The binder covers a surface of β-strands and neighbouring loops on a KOW domain-containing protein from Monoglobus, where hydrophobic side chains lie among charged ones. The binder is a nanobody, numbered sequentially along its chain. Both the complexes and the binding outcomes described here are computed predictions, not measurements.

Target: MTDLIESKLTVGDIVKSTAGRGSGRIYLVVKSLENGYVYISDGKTRKINNAKLKKNKHLVKLGNINDLDFLDAPGGTADAEIRKILKEV

Starting nanobody, the first running best: QVQLVESGGGLVQAGGSLRLSCGASGTISNDNLMGWYRQASGKQRELVASIFGKTVTDYADSVKGRFTISRDNAKNTVYLQMNSLKPEDTAVYYCKAVIFEDEDPSVYWGQGTQVTVSS

Predicted complex (target, then binder):
């Protein structure tokens, strides 16, 4: 049984990193790739325009958000909304 | 080490309700990912609902709108309120805790409680 790692992460998932320098930090998935990788952002140290590439197996899904319209907004607005979402976690 | 004990399972008629409880020994904090999984006879264990912190939740599509996961920090207990139960909800329900103390998360499971929904 794969207890920790989701086989697929999607845009809008809230995740916790379990490996590397960002271990223990919480991020939002902002782009999903086919090969078991995603881009993650926290809207501050990794803004949406400089999202971090991360393997799915190094992430644990905590939950997800439904409204993703803000991801199409200008970068500063998108980053602010990411920060707001993650502050509540 | 954390020990998880489920309670509240039983036999209930379709359309009925049950509330499952998962009590944890030791220290459980808001930084834990808590969840309910279920396994029907002959099937793989599947996620039902999870909660991280106070408000970050996830639900299987098959239970959305009918089941609610919640947490009582003072009692170190996680609940699953199950409403509008259907025969297909029949399964053993397991509590799971994921503890993020350092880099490597630790995973703990309860022994399970049977839920049987008769038609």
């Amino acid at each position: 049984m794969t207890d920790l790692i989701e086989s697929k992460l999607t845009v809008g998932d809230i995740v916790k990193s379990t490996a590397g320098r960002g271990s223990g930090r919480i991020y939002l998935v902002v782009k999903s790739l086919e090969n078991g990788y995603v881009y993650i952002s926290d809207g501050k140290t990794r803004k949406i325009n400089n999202a971090k590439l991360k393997k799915n197996k190094h992430l644990v899904k905590l939950g997800n958000i439904n409204d993703l319209d803000f991801l199409d907004a200008p970068g500063g607005t998108a980053d602010a909304e990411i920060r707001k979402i993650l502050k509540e976690v | 080490q954390v020990q998880l004990v489920e309670s509240g399972g039983g036999l209930v008629q379709a359309g009925g309700s049950l509330r499952l409880s998962c009590g944890a020994s030791g220290t459980i904090s808001n930084d834990n990912l808590m969840g309910w999984y279920r396994q029907a006879s002959g099937k793989q264990r599947e996620l039902v609902a999870s909660i991280f912190g106070k408000t970050v939740t996830d639900y299987a599509d098959s239970v959305k709108g009918r089941f609610t996961i919640s947490r009582d920090n003072a009692k170190n207990t996680v609940y699953l309120q199950m409403n509008s139960l259907k025969p297909e909800d029949t399964a053993v329900y397991y509590c799971k805790a994921v503890i993020f103390e350092d880099e490597d998360p630790s995973v703990y499971w309860g022994q399970g409680t049977q839920v049987t929904v008769s038609s």

## Mutant 1: position 33

The binder's Leu33, in CDR1, rests against target Leu62. What does L33H do?

Result: Predicted binding is far weaker, and no reliable pose emerges. A polar ring probably makes a poor partner for the target's leucine.

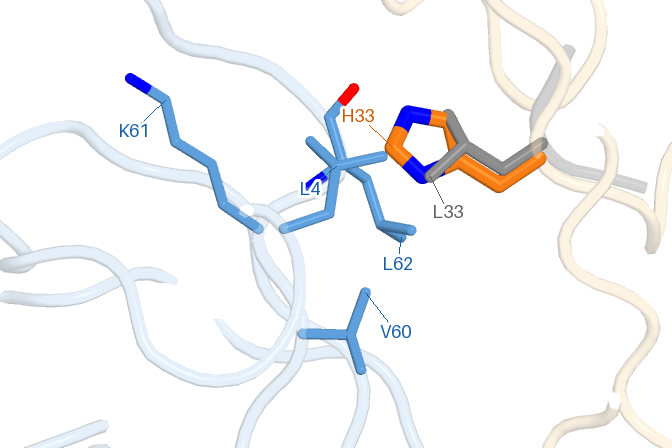
L33H near target Leu4, Val60, Lys61 and Leu62, with the old side chain gray, the new one orange and target residues blue. Only one of the repeated predictions is pictured each time, with dashes for its possible hydrogen bonds; the discussion ignores those that don't recur across predictions.

## Mutant 2: positions 50, 52 and 102

In CDR2, Ser50 grazes target Leu62, while Phe52 lies against target Ile26, Leu62 and Val89. Asp102 in CDR3 has no steady partner. How does S50T+F52Y+D102G fare?

Result: It ranks higher and becomes the running best. Tyr52 keeps the ring's packing and adds a hydrogen bond to target Lys16. Thr50 and Gly102 only brush target Leu62 and Ser23, respectively. The hydrogen bond may help, but the three replacements come together.

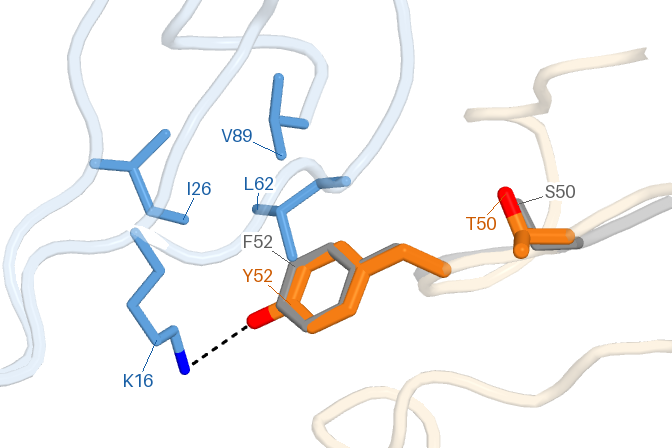
F52Y and S50T near target Lys16, Ile26, Leu62 and Val89.

## Mutant 3: positions 56, 96 and 100

Val56 in CDR2 contacts target Leu62 and Val89. In CDR3, Lys96 hydrogen-bonds to the backbone of target Asp3, and Phe100 covers target Lys16, Val60 and Leu62. What follows from V56L+K96Y+F100E?

Result: Predicted affinity is far lower, with no dependable pose. Putting a charge on the hydrophobic patch at 100 is a plausible cause, though untested alone.

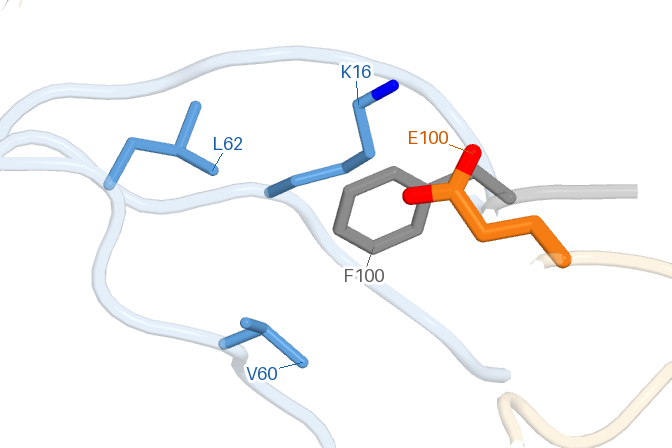
F100E, laid onto the running best's pose, near target Lys16, Val60 and Leu62.

## Mutant 4: positions 33 and 58

Leu33 now lightly touches target Val60, Lys61 and Leu62. Asp58 in CDR2 packs against target Lys61 and forms a salt bridge with it. What about L33H+D58N?

Result: The pair is predicted to be strongly deleterious, and its placement is uncertain. Mutant 1 suggests that His33 is enough to explain this.

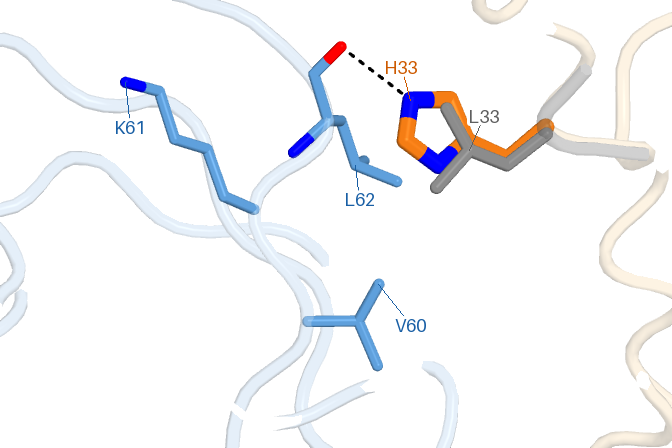
L33H near target Val60, Lys61 and Leu62.

## Mutant 5: position 58

What happens when D58N alone removes the charge that pairs with target Lys61?

Result: The replacement is predicted to be neutral and is not kept. Asn58 still leans on that lysine, so the salt bridge seems to add little.

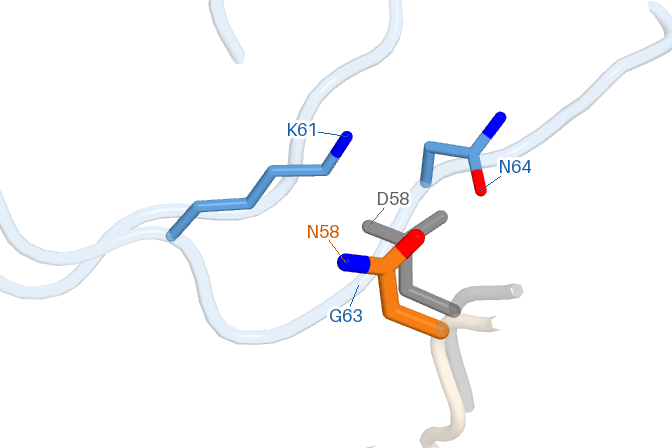
D58N near target Lys61, Gly63 and Asn64.

## Mutant 6: positions 33 and 100

Leu33 and Phe100 both reach target Val60 and Leu62. How does L33F+F100V, which moves the ring from one position to the other, compare?

Result: It ranks far lower and has no trustworthy pose. Phe33 may crowd the interface, or Val100 may be too short to cover the patch.

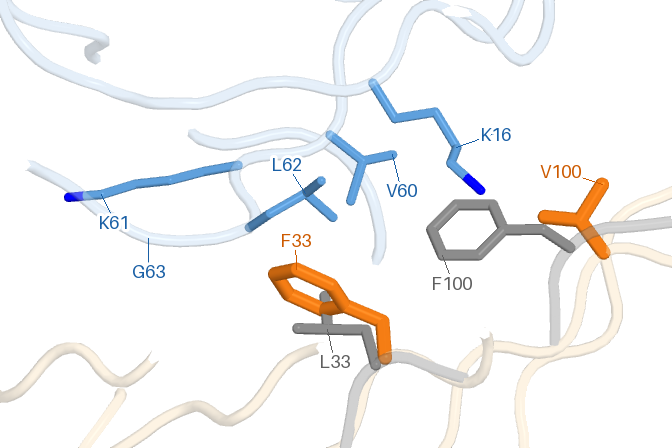
F100V and L33F, laid onto the running best's pose, near target Lys16, Val60 and Leu62.

## Mutant 7: position 50

Thr50 just reaches target Leu62. What does the reversion T50S do?

Result: Predicted affinity is about the same, and Thr50 stays. Serine makes the same faint contact, so the gain in mutant 2 probably comes from Tyr52, Gly102 or both.

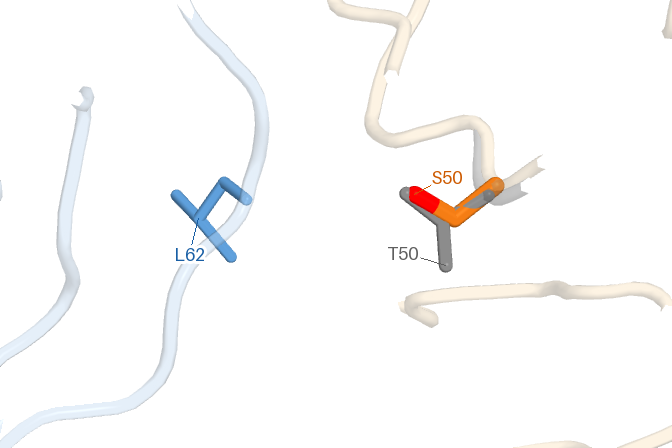
T50S beside target Leu62.

## Mutant 8: positions 33 and 100

What if L33F+F100Y gives both of these neighbours of target Val60 and Leu62 an aromatic ring?

Result: The mutant is predicted to bind far worse, again without a clear pose. Phe33 is shared with mutant 6, making its bulk a suspect, although Tyr100 could contribute.

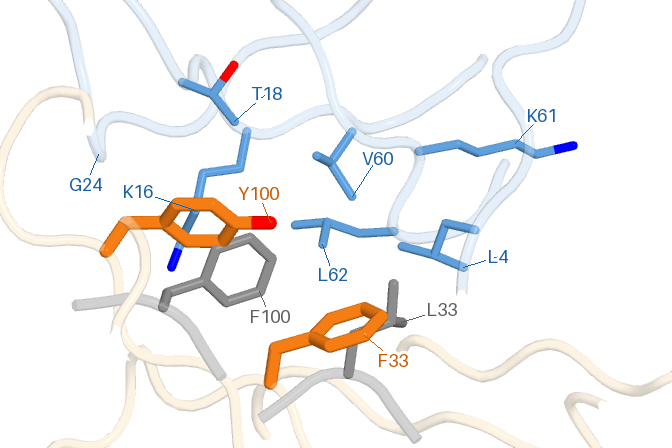
F100Y and L33F near target Lys16, Thr18, Val60 and Leu62.

## Mutant 9: positions 31 and 58

Asp31 in CDR1 forms a salt bridge with target Lys16, as Asp58 does with target Lys61. What is the effect of D31S+D58S?

Result: The ranking hardly moves, and the running best stands. Ser31 has no steady contact, Ser58 sits against target Gly63, and binder Thr57 gains a backbone hydrogen bond with target Asn64. These new contacts may offset the lost bridges.

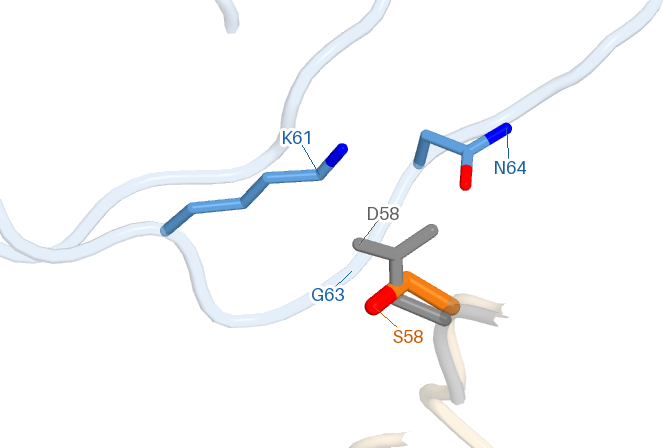
D58S near target Lys61, Gly63 and Asn64.

## Mutant 10: positions 31 and 33

Asp31 pairs with target Lys16, and Leu33 skims target Val60 through Leu62. How does D31S+L33K fare?

Result: Predicted binding is much weaker, with no convincing pose. Since Ser31 is tolerated in mutant 9, the likelier cause is Lys33, which brings a positive charge to a hydrophobic patch flanked by target lysines.

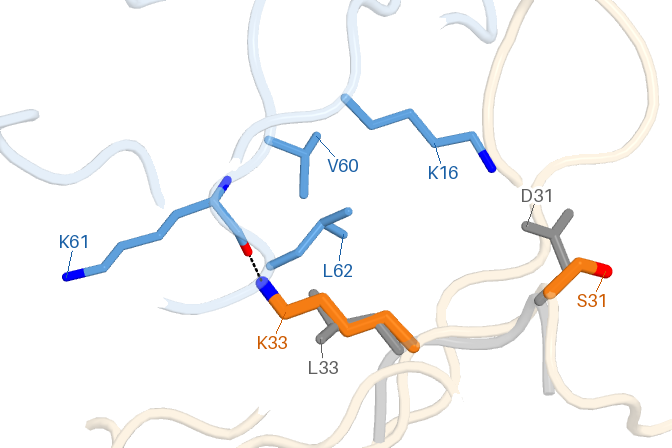
L33K and D31S near target Lys16, Val60, Lys61 and Leu62.

## Mutant 11: position 33

Leu33's contacts with target Val60 through Leu62 are light in this running best. What does L33H alone do here?

Result: It ranks far lower, and the pose is unresolved. Even a lightly touching side chain can apparently be hard to replace.

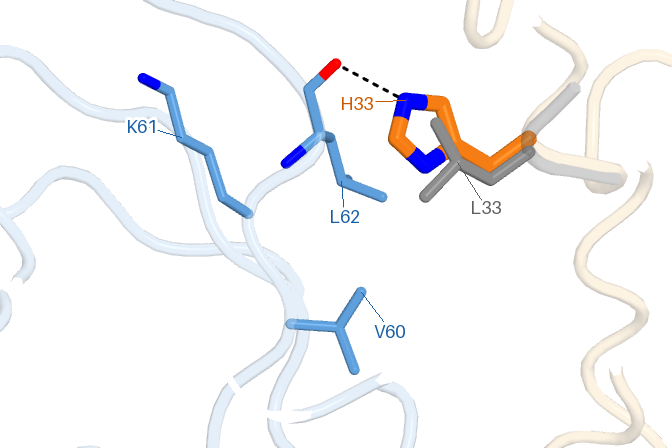
L33H beside target Val60, Lys61 and Leu62.

## Mutant 12: position 56

Val56 nestles against target Leu62 and Val89. How does the polar replacement V56N compare?

Result: It is predicted to be deleterious. Asn56 keeps target Val89 but loses Leu62, and binder Asp58, Val98 and Trp109 also lose packing. An amide probably suits this hydrophobic spot poorly.

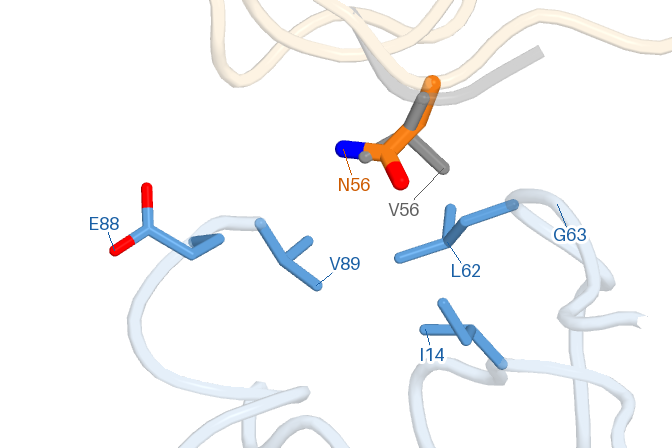
V56N near target Ile14, Leu62 and Val89.

## Mutant 13: position 105

Pro105 in CDR3 lies against target Leu4 and Thr18. What does P105R bring?

Result: Predicted binding is essentially unchanged, so Pro105 stays. Arg105 forms a salt bridge with target Glu6 and contacts target Val60. Binder Gly102 and Glu103 gain contacts while Lys96 and Val98 lose theirs, which looks like an even trade.

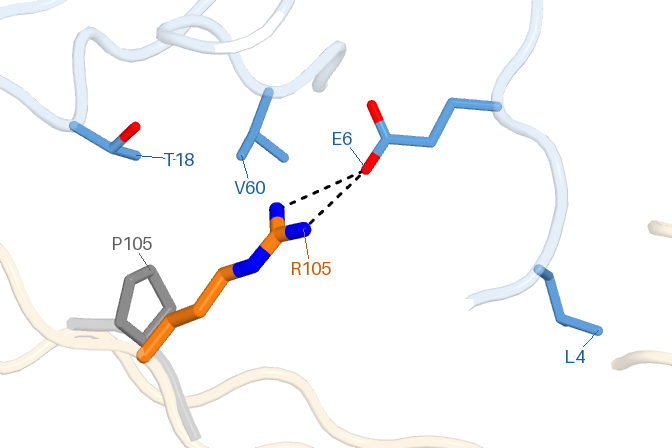
P105R near target Leu4, Glu6, Thr18 and Val60.

## Mutant 14: positions 31, 105 and 107

Asp31 pairs with target Lys16. Pro105 and Val107 in CDR3 both contact target Leu4, and Pro105 also meets target Thr18. What about D31S+P105D+V107I?

Result: Predicted affinity is lower. Ser31 and Ile107 have no steady partners, and Asp105 only grazes target Thr18 and Val60. Binder Lys96, Val98 and Trp109 lose contacts with target Asp3 and Leu4, suggesting that CDR3 loosens its hold, though no single replacement can be blamed.

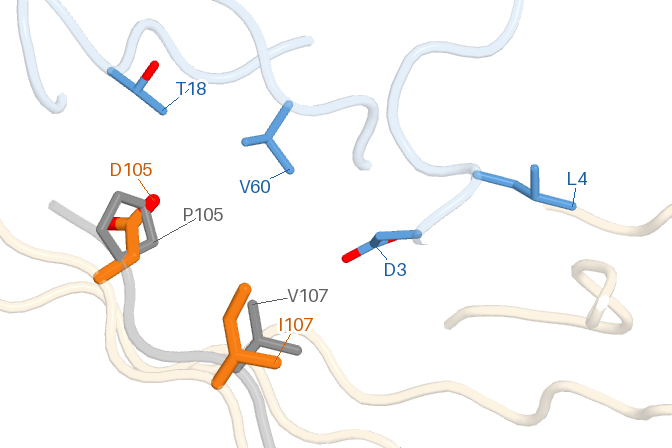
P105D and V107I near target Asp3, Leu4, Thr18 and Val60.

## Mutant 15: positions 56 and 105

Val56 touches target Leu62 and Val89, and Pro105 touches target Leu4 and Thr18. How does V56L+P105V compare?

Result: It is predicted to bind better and becomes the running best. Leu56 keeps the old contacts and adds target Ile14 and Gly63, while Val105 retains only target Thr18. The leucine's longer reach may outweigh contacts lost at target Asp3, Leu4 and Lys61, but neither replacement is isolated.

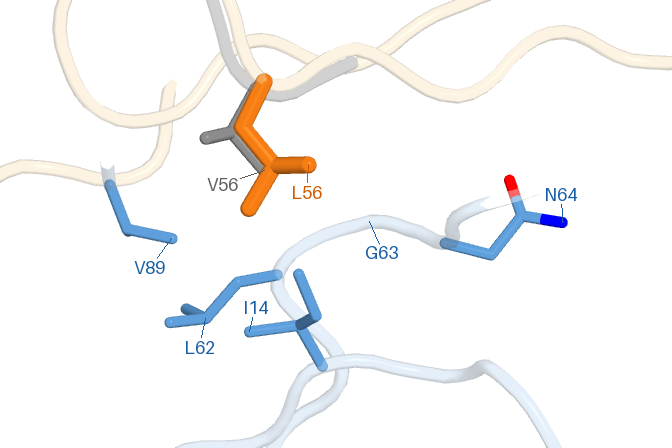
V56L near target Ile14, Leu62, Gly63 and Val89.

## Mutant 16: position 33

Leu33 again sits against target Leu62. What does L33H do with Leu56 and Val105 present?

Result: Predicted binding is once more far weaker, with no reliable pose. The apparent mismatch between histidine and this patch persists.

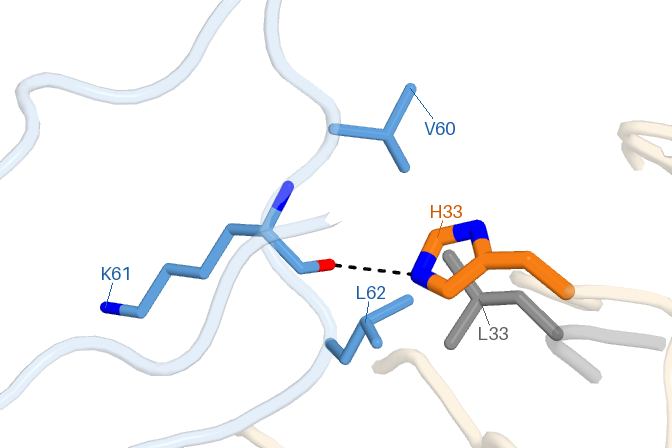
L33H facing target Val60, Lys61 and Leu62.

## Mutant 17: position 58

Asp58 still makes its salt bridge with target Lys61. What follows from D58P?

Result: The replacement is predicted to be beneficial and is carried forward. Pro58 rests on target Gly63, and binder Thr55 gains a hydrogen bond to the backbone of target Glu88. Asparagine and serine bring no such benefit in earlier mutants, so proline's rigid ring may help settle CDR2.

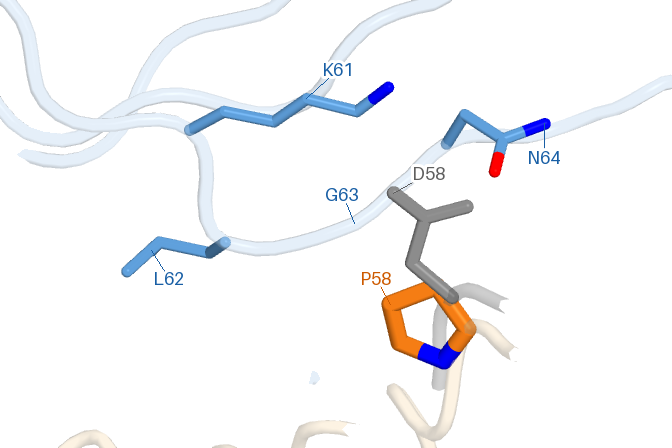
D58P near target Lys61, Leu62, Gly63 and Asn64.

## Mutant 18: positions 53 and 54

In CDR2, Gly53 brushes target Val89, and Lys54 brushes target Glu88 and Val89. How does G53M+K54W fare?

Result: It ranks far lower. Met53 still only grazes target Val89, and Trp54 finds no steady partner. The contacts do not explain so large a drop, although the loop may need glycine's flexibility.

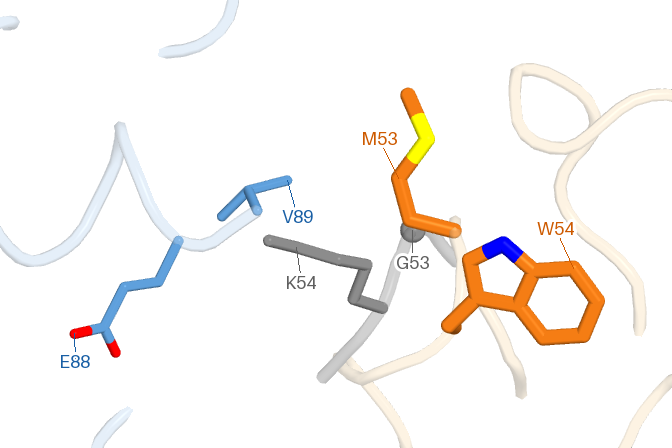
K54W and G53M near target Glu88 and Val89.

## Mutant 19: position 50

Thr50 makes only faint contact with target Leu62. What does the more hydrophobic T50I do?

Result: It is predicted to bind worse, even though Ile50 now packs against that leucine. With serine and threonine ranking alike, this position may prefer a small polar side chain.

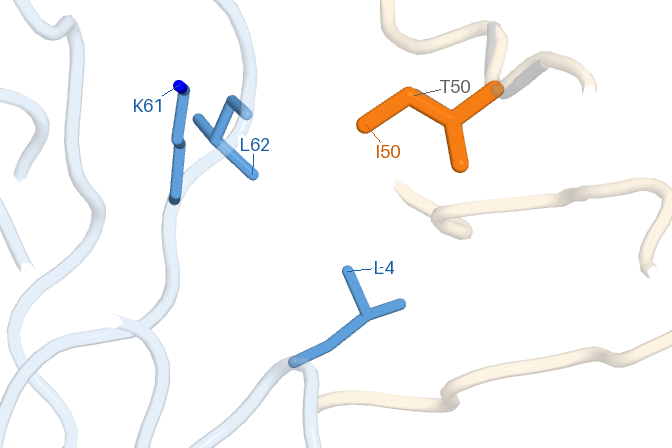
T50I near target Leu4, Lys61 and Leu62.

## What the target wants

The overall best is mutant 17, which carries S50T+F52Y+V56L+D58P+D102G+P105V. It ranks far higher than the starting nanobody, and its modelled interface is moderately confident.

Its sequence: QVQLVESGGGLVQAGGSLRLSCGASGTISNDNLMGWYRQASGKQRELVATIYGKTLTPYADSVKGRFTISRDNAKNTVYLQMNSLKPEDTAVYYCKAVIFEGEDVSVYWGQGTQVTVSS

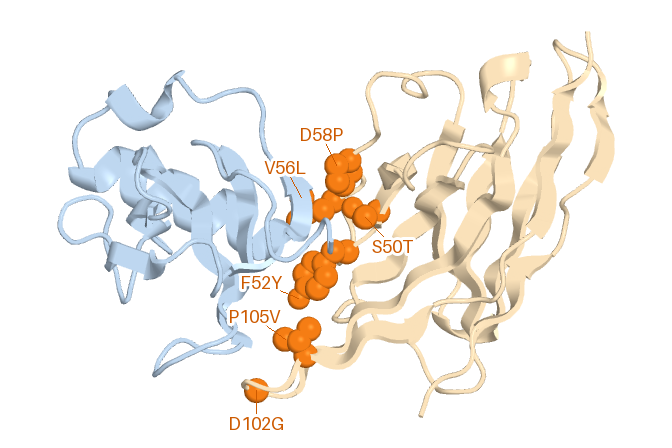
The whole final complex, with the target pale blue, the binder pale orange and side chains that differ from the start as orange spheres.

The predictions favor hydrophobic cover around target Leu62, supplied by binder Leu33, Tyr52, Leu56 and Phe100. Tyr52 also hydrogen-bonds to target Lys16, and Leu56 extends toward target Ile14 and Val89. Phe100 is worth keeping, although it is never changed alone. Nearby, the favored choices are proline at binder position 58 and serine or threonine at 50.

The edges are more forgiving in the predictions: the salt bridges from binder positions 31 and 58 appear dispensable, and 105 accepts proline, arginine or valine. In the final model, binder Tyr37 and Lys96 hold target Asp3, while Gly102 and Glu103 meet the target loop from Ala19 to Ser23.

The predictions argue against histidine at binder position 33, and probably lysine or phenylalanine there too. They also disfavor asparagine at 56, isoleucine at 50, and bulky side chains introduced together at 53 and 54.